# A nanobody interface on heat shock protein HspQ

The site examined here on HspQ, a heat shock protein from Planctomycetota, mixes hydrophobic side chains with aspartates and arginines, many of them on loops. A binder has to cover the nonpolar groups without leaving nearby charges and backbone groups buried and unpaired.

Target sequence, possibly a single domain of the protein: MRKVEGDSMTGGDDEIFDDLPRFVPGQLVRHRRYGYRGVVVDFDMRCQADDDWYRSNRTQPDRDQPWYHVLADGSSAVTYAAESSLEDDVISAPVRHPVVDRFFEPFDSGAGRYDRNDQPWQGWMQS

Starting nanobody, 118 residues: QVQLQESGGGLVQAGGSLRLSCAASGYQGHYDMKGWYRQAPGKEREFVAAISHPTVKPYADSVKGRFTISRDNAKNTVYLQMNSLKPEDTAVYYCAARDNMTPFTSYWGQGTQVTVSS

Modelled complex:
């Protein structure tokens, strides 16, 4: 199924063509289907997982959208999720994850998010 | 409200270099996303590069190794350094930004023409 790209930037509603990623590193997110929360550590402008991984994905979200690397709260997991699968996390609480302090300054409770530090992300493909 | 002004486009020979600038006013907050898209005649607009943080800089595969996105926070300006230019890089280049205070809202510049002659 081909995503409808706008034939130009027409103004008004922009939901029909590729835009900049909705979420940024340090932002808290929640997975709409699986319910876990986490913090975005990095992203790709389109799905970088191989076809075998993607075909095994239960929902197969459109590859041609941003995909995010997420440090999942209460676990050691790093998940890889399409933008359409994520929403804002409104709990505004720190994420418990073994490597959160490696990539982020301490949680900013006033802003409800993390500040990304300069440690480069090496990609989910390492695991 | 973010307002974007692009500059630096022009005509350049293949193999040459060009630096695009995008000055943003009304830019707020640390976690904003800025980027560049391009559109050649008769083609769909395509992603070129984005920057959220100095170490978070995705690039389109067609430009990796040749283009570098960077920013100067003191000037609230994002740059696209384009090296080893090819005729297929010819396009209108658009600066884009996402304000972290109004998610789902993208702001776009007017575009700057880059023409690479062989």
């Amino acid at each position: 199924m081909r995503k409808v790209e706008g034939d130009s930037m027409t103004g008004g509603d922009d939901e029909i063509f590729d835009d900049l990623p909705r979420f940024v590193p340090g932002q808290l997110v929640r997975h709409r289907r699986y319910g876990y929360r986490g913090v975005v550590v990095d992203f790709d402008m389109r799905c970088q997982a191989d076809d075998d991984w993607y075909r095994s994905n239960r929902t197969q979200p459109d590859r041609d959208q941003p995909w995010y690397h997420v440090l999942a709260d209460g676990s050691s997991a790093v998940t890889y999720a399409a933008e359409s699968s994520l929403e804002d996390d409104v709990i505004s609480a720190p994420v418990r994850h073994p490597v959160v302090d490696r990539f982020f300054e301490p949680f900013d409770s006033g802003a409800g998010r993390y500040d990304r530090n300069d440690q480069p992300w090496q990609g989910w493909m390492q695991s | 409200q973010v307002q974007l002004q692009e500059s630096g486009g022009g005509l350049v020979q293949a193999g040459g270099s060009l630096r695009l600038s995008c000055a943003a006013s009304g830019y707020q907050g640390h976690y904003d996303m800025k980027g560049w898209y391009r559109q050649a005649p008769g083609k769909e607009r395509e992603f070129v590069a984005a920057i959220s943080h100095p170490t978070v800089k995705p690039y389109a595969d067609s430009v990796k190794g040749r283009f570098t996105i960077s920013r100067d926070n003191a000037k609230n300006t994002v740059y696209l350094q384009m090296n080893s230019l090819k005729p297929e890089d010819t396009a209108v280049y658009y600066c884009a930004a996402r304000d972290n205070m109004t998610p789902f809202t993208s702001y776009w510049g007017q575009g700057t023409q880059v023409t690479v002659s062989s």

All structures and binding outcomes below come from computation, not experiment. Residues are numbered sequentially along each chain, with no antibody numbering scheme. Each mutant is made from, and compared with, the best design so far, called the working design.

At the start, binder M33 lies against target L20, P21, V24 and F43, while binder Y37 and R98 hydrogen-bond to the backbone of the target loop around L20. CDR2 reaches from target M45 and P25 to D118.

## CDR2 and the target surface around F43

Binder V56 rests on target P25 and F43. V56→L yields a binder predicted to be looser. The mutant has no reliable modelled pose, so its contacts are unknown. Leucine is just as hydrophobic but longer, which suggests that this spot prefers the compact shape of valine.

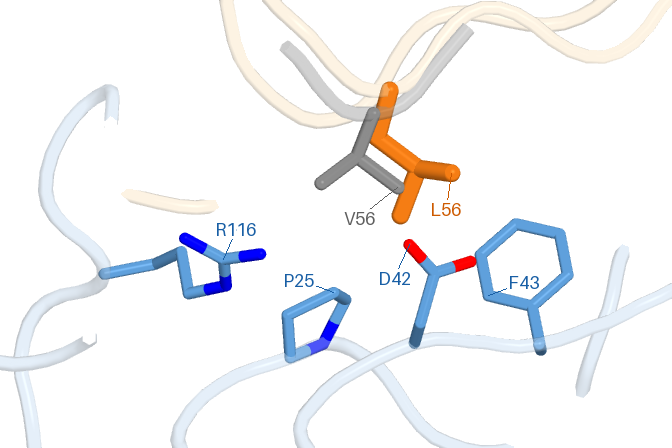
V56→L near target P25, D42, F43 and R116, with the old side chain gray, the new one orange and target residues blue. Here and below, any dashes link polar atoms that lie close in one sampled model; the text counts only contacts that most of the models share.

Binder P58 touches target F43 and M45. Introducing P58→N brings a predicted improvement in binding, and the mutant becomes the working design. N58 keeps both contacts, adds target D44 and hydrogen-bonds to the F43 backbone. The pose shifts, bringing binder A50 onto target F43 and binder S106 into a hydrogen bond with target D19. Proline cannot donate a hydrogen bond, so the gain plausibly comes from a small amide that can pair with the target's main chain.

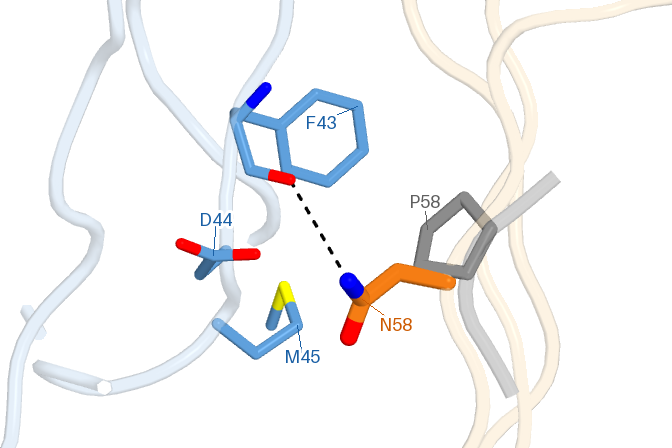
P58→N beside target F43, D44 and M45.

Binder T55 leans on target D118, and N58 holds the bond to the target F43 backbone. T55→N + N58→M is predicted to be strongly affinity-reducing. No dependable pose emerges. A methionine side chain cannot replace the amide's hydrogen bond, although the mutation at 55 could equally be responsible.

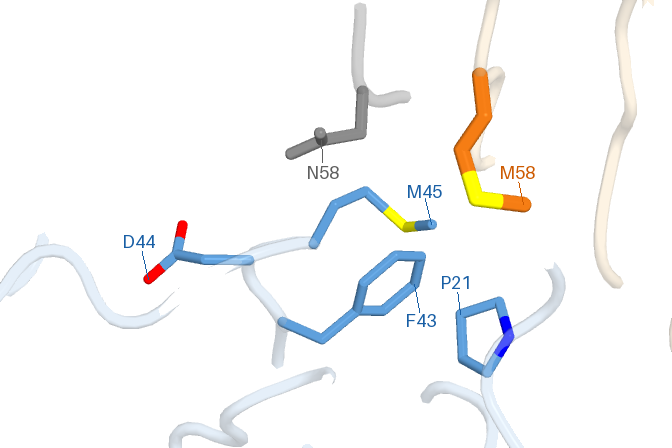
N58→M with target P21, F43, D44 and M45.

## The CDRs around target L20 and R22

T55→G + F104→L alters the binder's contacts with target D118 and R22, respectively. It yields a far looser binder in the prediction, with no well-defined complex. Glycine removes a side chain and makes CDR2 more flexible, while leucine takes away an aromatic face that can lie against arginine. Their effects cannot be separated here.

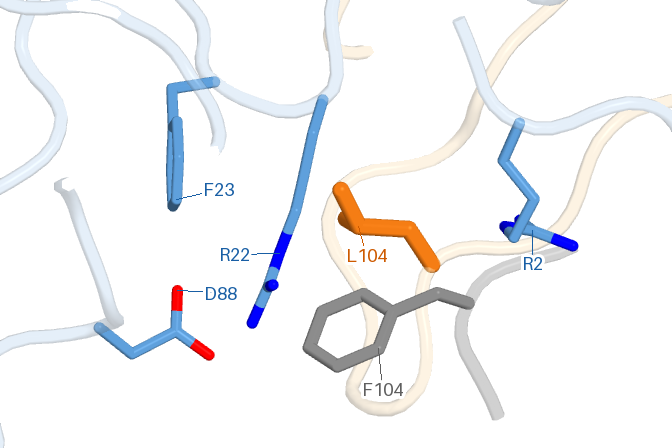
F104→L, laid onto the earlier pose, with target R2, R22, F23 and D88.

Binder Y31 touches target R113 and hydrogen-bonds to D115, and binder A96 sits against target L20. With Y31→E + A96→M comes a large decline in predicted binding, and the binder's placement becomes uncertain. Glutamate may be repelled by target D115, or methionine may crowd L20.

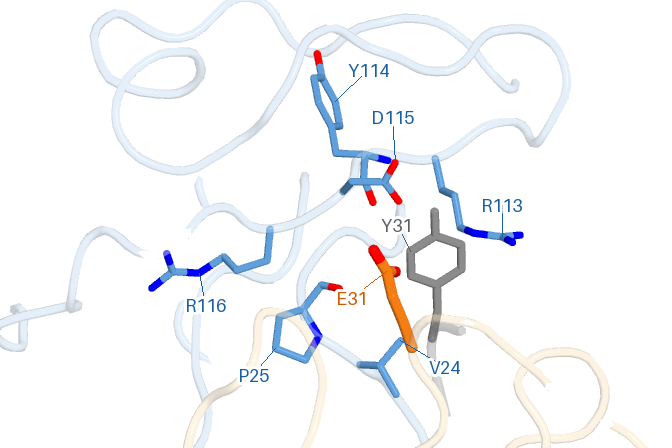
Y31→E, laid onto the earlier pose, near target V24, R113, D115 and R116.

Binder K34 only grazes target L20, whereas F104 lies against target R22. K34→V + F104→Q is predicted to be affinity-enhancing, and both mutations are carried forward. V34 remains marginal, and Q104 still contacts R22. In a shifted pose, binder R98 forms a salt bridge with target D18, binder S106 hydrogen-bonds to the same aspartate, and binder Y37 bonds to target D19. Some packing is lost, including binder M33 on target V24 and binder A96 on target L20. The new polar contacts may outweigh that loss, but neither mutation can be credited alone.

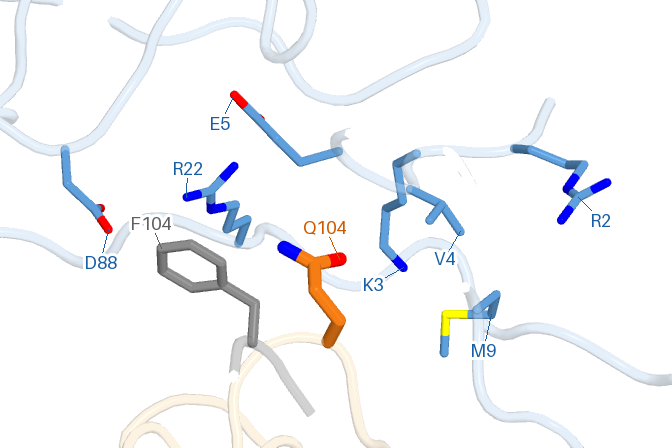
F104→Q with target R22, D88 and N-terminal residues including R2 and V4.

Binder Q104 now lies against target R22, and S106 is bonded to target D18. Q104→D + S106→M yields a tighter predicted binder, which becomes the working design. D104 forms a salt bridge with R22, and M106 exchanges the serine's hydrogen bond for packing on target L20. Binder M33 regains target V24, binder Y37 trades its bond to target D19 for one to the L20 backbone, and binder R98 bonds to the target P21 backbone. An acid facing arginine and a nonpolar chain facing leucine are both good matches, so either may contribute.

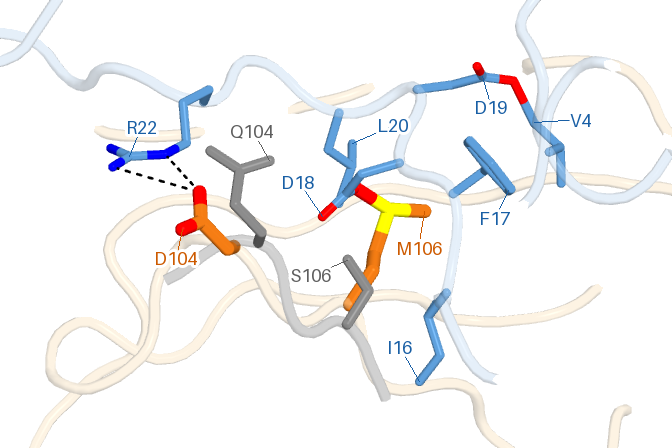
Q104→D + S106→M near target D18, D19, L20 and R22.

Binder V34 hardly reaches target L20, and P103 touches target R22. Introducing V34→K + P103→R improves predicted binding. Both are kept, restoring the original lysine at 34. K34 remains peripheral, and R103 makes no lasting target contact. Binder N100 gains hydrogen bonds to the backbone of target P21 and R22, while binder R98 loses its P21 bond and moves close to the like-charged R22. The mutated side chains' own contacts do not explain the gain, though removing proline may let CDR3 settle differently.

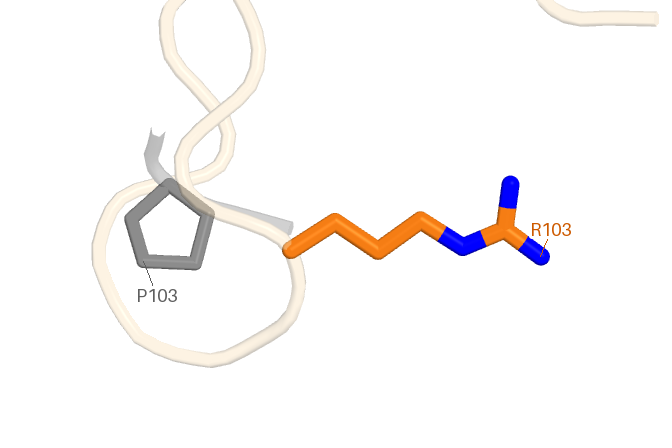
P103→R, with the old binder laid onto the new pose and no target residue near enough to draw.

## CDR2 from target M45 to D118

Binder V56 now sits among target P25, D42, F43 and R116, and M106 covers target D19 and L20. V56→Y + M106→Y is predicted to be strongly affinity-reducing. Y56 hydrogen-bonds to D42, while Y106 keeps D19 but loses L20. The pose shifts and binder R98 finds a salt bridge with target E83, but binder A50, S52 and H53 lose their respective holds on target F43, P25 and the R116 backbone. As with leucine, a larger residue at 56 may displace CDR2, although Y106 could share the blame.

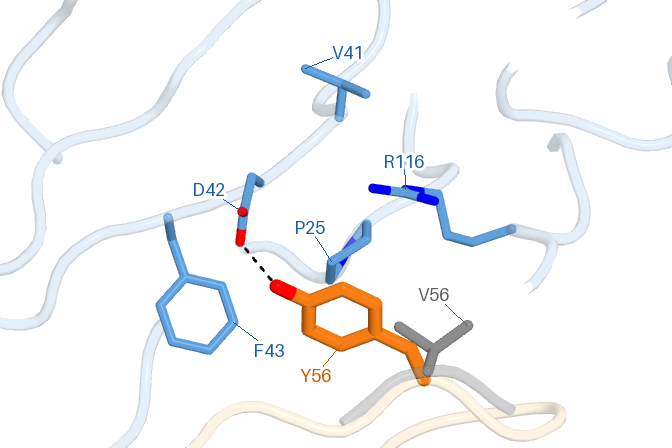
V56→Y among target P25, V41, D42, F43 and R116, with the old binder laid onto the new pose.

T55→N, applied alone to the binder residue that touches target D118, yields a far looser predicted binder. N55 has no stable target contact. In the shifted pose, binder H53 and P54 turn to target D115, and the same A50, S52 and H53 contacts disappear. Threonine's short, branched side chain probably helps seat CDR2. This mutation may also be enough to account for the earlier T55→N + N58→M result.

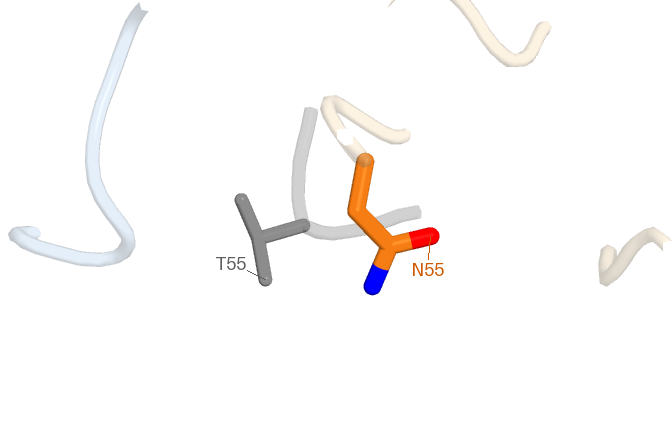
T55→N, with the old binder laid onto the new pose and no target residue within drawing range.

Binder Y31 touches target D115, while N58 lies along target F43, D44 and M45, now bonding to the M45 backbone. Introducing Y31→H + N58→K causes a steep decline in predicted binding and leaves no trustworthy pose. Lysine might seem suited to D44, but its long chain may not reproduce the amide's close fit to the backbone. The smaller ring at 31 may also matter.

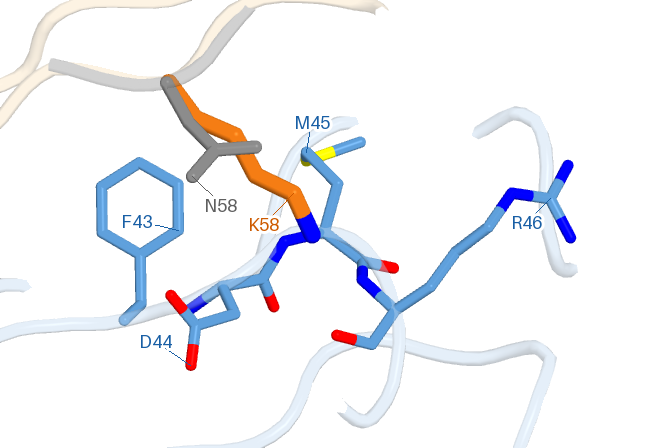
N58→K, laid onto the earlier pose, beside target F43, D44, M45 and R46.

## The target D19–V24 loop and its surroundings

Binder H53 bonds to the target R116 backbone and touches D118. Binder R98 bonds to the target L20 backbone and stretches along L20, P21 and R22. H53→S + R98→K is predicted to be strongly affinity-reducing. S53 scarcely reaches R116. K98 keeps L20 and gains a salt bridge with target D19, but leaves P21 and R22. The pose shifts, and binder N100 loses its backbone bonds. The new ion pair apparently cannot compensate for reduced contact at both ends of the site.

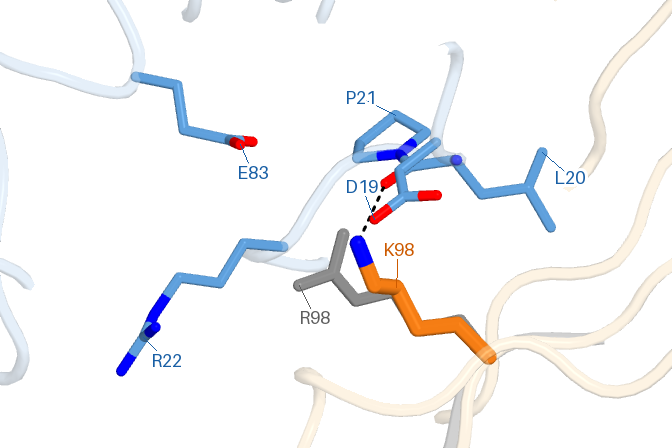
R98→K with target D19, L20, P21, R22 and E83.

Binder D32 just brushes target V24, and D104 pairs with target R22. D32→E + D104→E yields a looser predicted binder. Neither glutamate holds a steady target contact. Binder R98 also leaves target P21, and binder M101 leaves target V24 and Q27. Since both charges are preserved, length is the likely problem, and the missing salt bridge points tentatively to position 104.

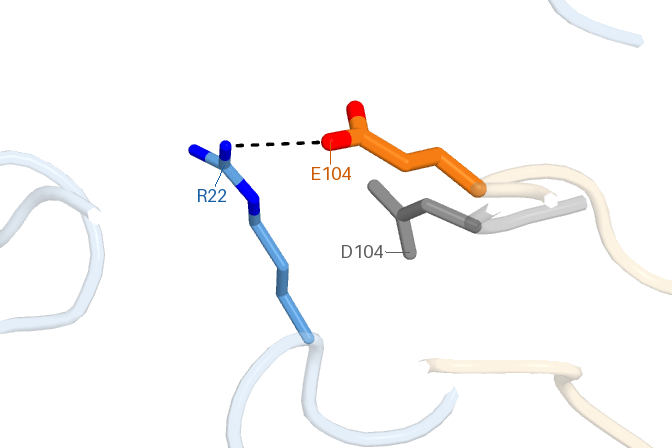
D104→E and target R22.

R98→I + D104→V replaces the binder's hydrogen-bond donor to the target L20 backbone and its ionic partner for target R22. Predicted binding declines sharply, and no credible pose is found. Neither nonpolar side chain can make those interactions, and relieving the repulsion between binder R98 and target R22 is evidently not enough.

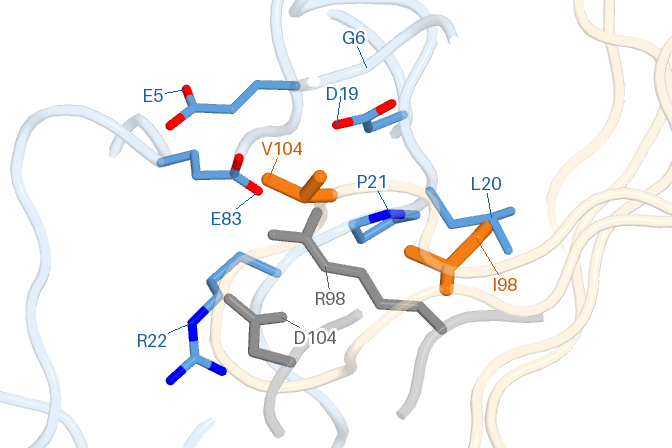
R98→I + D104→V, laid onto the earlier pose, near target D19, L20, P21, R22 and E83.

Binder H53 contacts target R116 and D118, and T55 also touches D118. H53→S + T55→G is predicted to be affinity-reducing. S53 only skims target V24, and G55 has no persistent contact. Binder Y31 picks up target V24 and Q27, but binder N58 loses its bond to the target M45 backbone. The smaller residues probably release CDR2 from the R116–D118 loop.

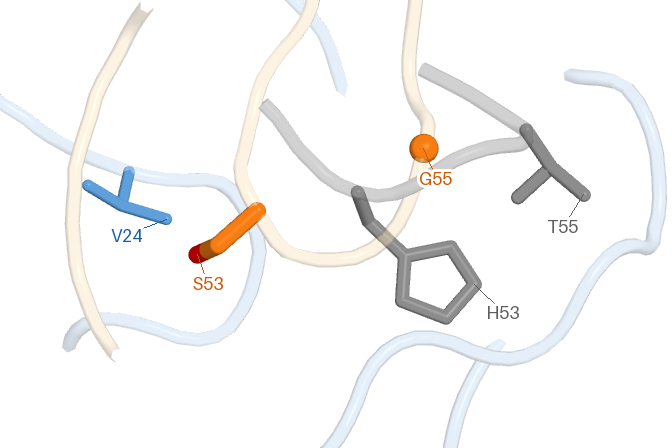
H53→S + T55→G near target V24, with the old binder laid onto the new pose.

Binder R98 bonds to the backbone of target L20, and N100 bonds to that of P21 and R22 while touching V24. R98→P + N100→R yields a much looser predicted binder, whose pose is unresolved. Proline cannot donate the hydrogen bond and constrains CDR3, while the new arginine may be repelled by target R22.

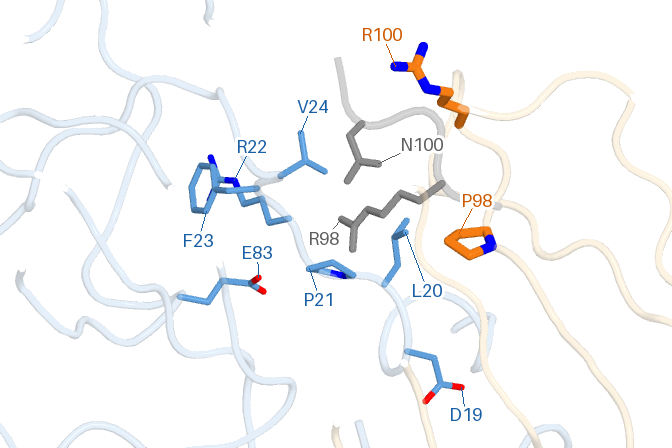
R98→P + N100→R along target D19 to V24, with E83 also drawn.

Binder K34 has only slight contact with target L20, and T55 rests on target D118. Introducing K34→M + T55→G gives a large drop in predicted binding. M34 stays marginal, and G55 makes no steady contact. The pose shifts, with binder H53 losing target R116 and D118 and binder Y31 moving onto target V24, G26 and Q27. Glycine is the likelier cause, since every mutant lacking T55 fares worse, though M34 is not excluded.

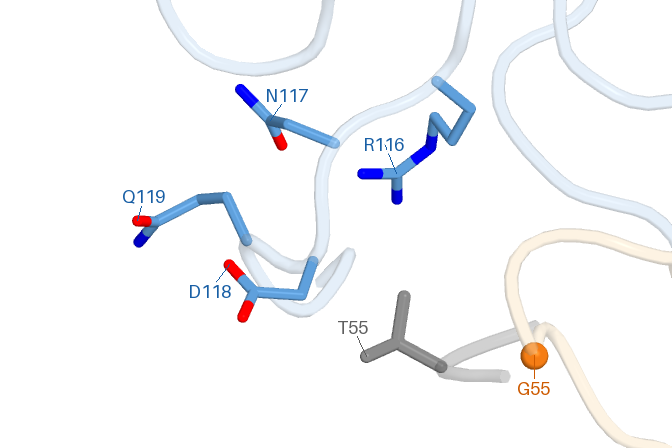
T55→G beside target R116, N117, D118 and Q119.

Binder N100 touches target V24 and bonds to the P21 and R22 backbone. N100→P is predicted to be roughly affinity-neutral, and the working design is retained. P100 has no steady contact, and binder R98 and M101 lose target P21 and V24, respectively. Meanwhile, binder H30 gains target R113 and a hydrogen bond to D115, and R98 moves away from the positive charge of target R22. These changes may offset one another, so the N100 bonds appear dispensable.

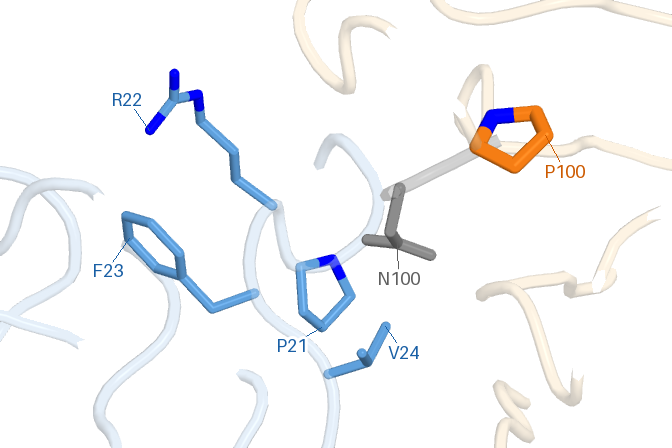
N100→P near target P21, R22, F23 and V24.

## The whole interface

The best design carries P58→N + P103→R + F104→D + S106→M. It is predicted to bind far better than the start, with a confidently modelled interface.

Final sequence: QVQLQESGGGLVQAGGSLRLSCAASGYQGHYDMKGWYRQAPGKEREFVAAISHPTVKNYADSVKGRFTISRDNAKNTVYLQMNSLKPEDTAVYYCAARDNMTRDTMYWGQGTQVTVSS

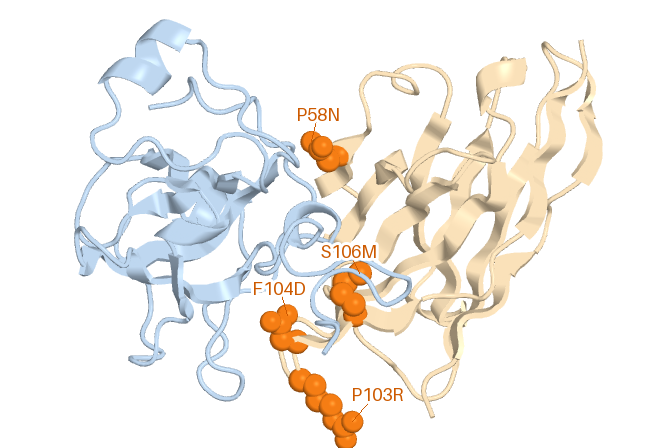
The final complex, with the target pale blue, the binder pale orange and side chains that differ from the start as orange spheres.

The predictions favor nonpolar cover for target L20, P21, V24, F43 and M45, supplied by binder M33, F47, A50, A96 and M106, together with hydrogen bonds to the target backbone from Y37, H53, N58 and R98. Single mutations give the firmest guidance, all in the binder's CDR2: compact valine at 56, threonine at 55 beside target D118, and a small amide at 58.

Paired mutations suggest keeping binder Y31 against target D115, H53 against target R116, arginine at 98 along the target L20 loop and a short acid at 104 facing target R22. Binder position 100 tolerates proline, and the apparent benefit of R103 is indirect. The predictions argue against added bulk at 56, glycine or asparagine at 55, long side chains at 58, nonpolar residues at 98, and new polar contacts gained at the cost of unseating CDR2.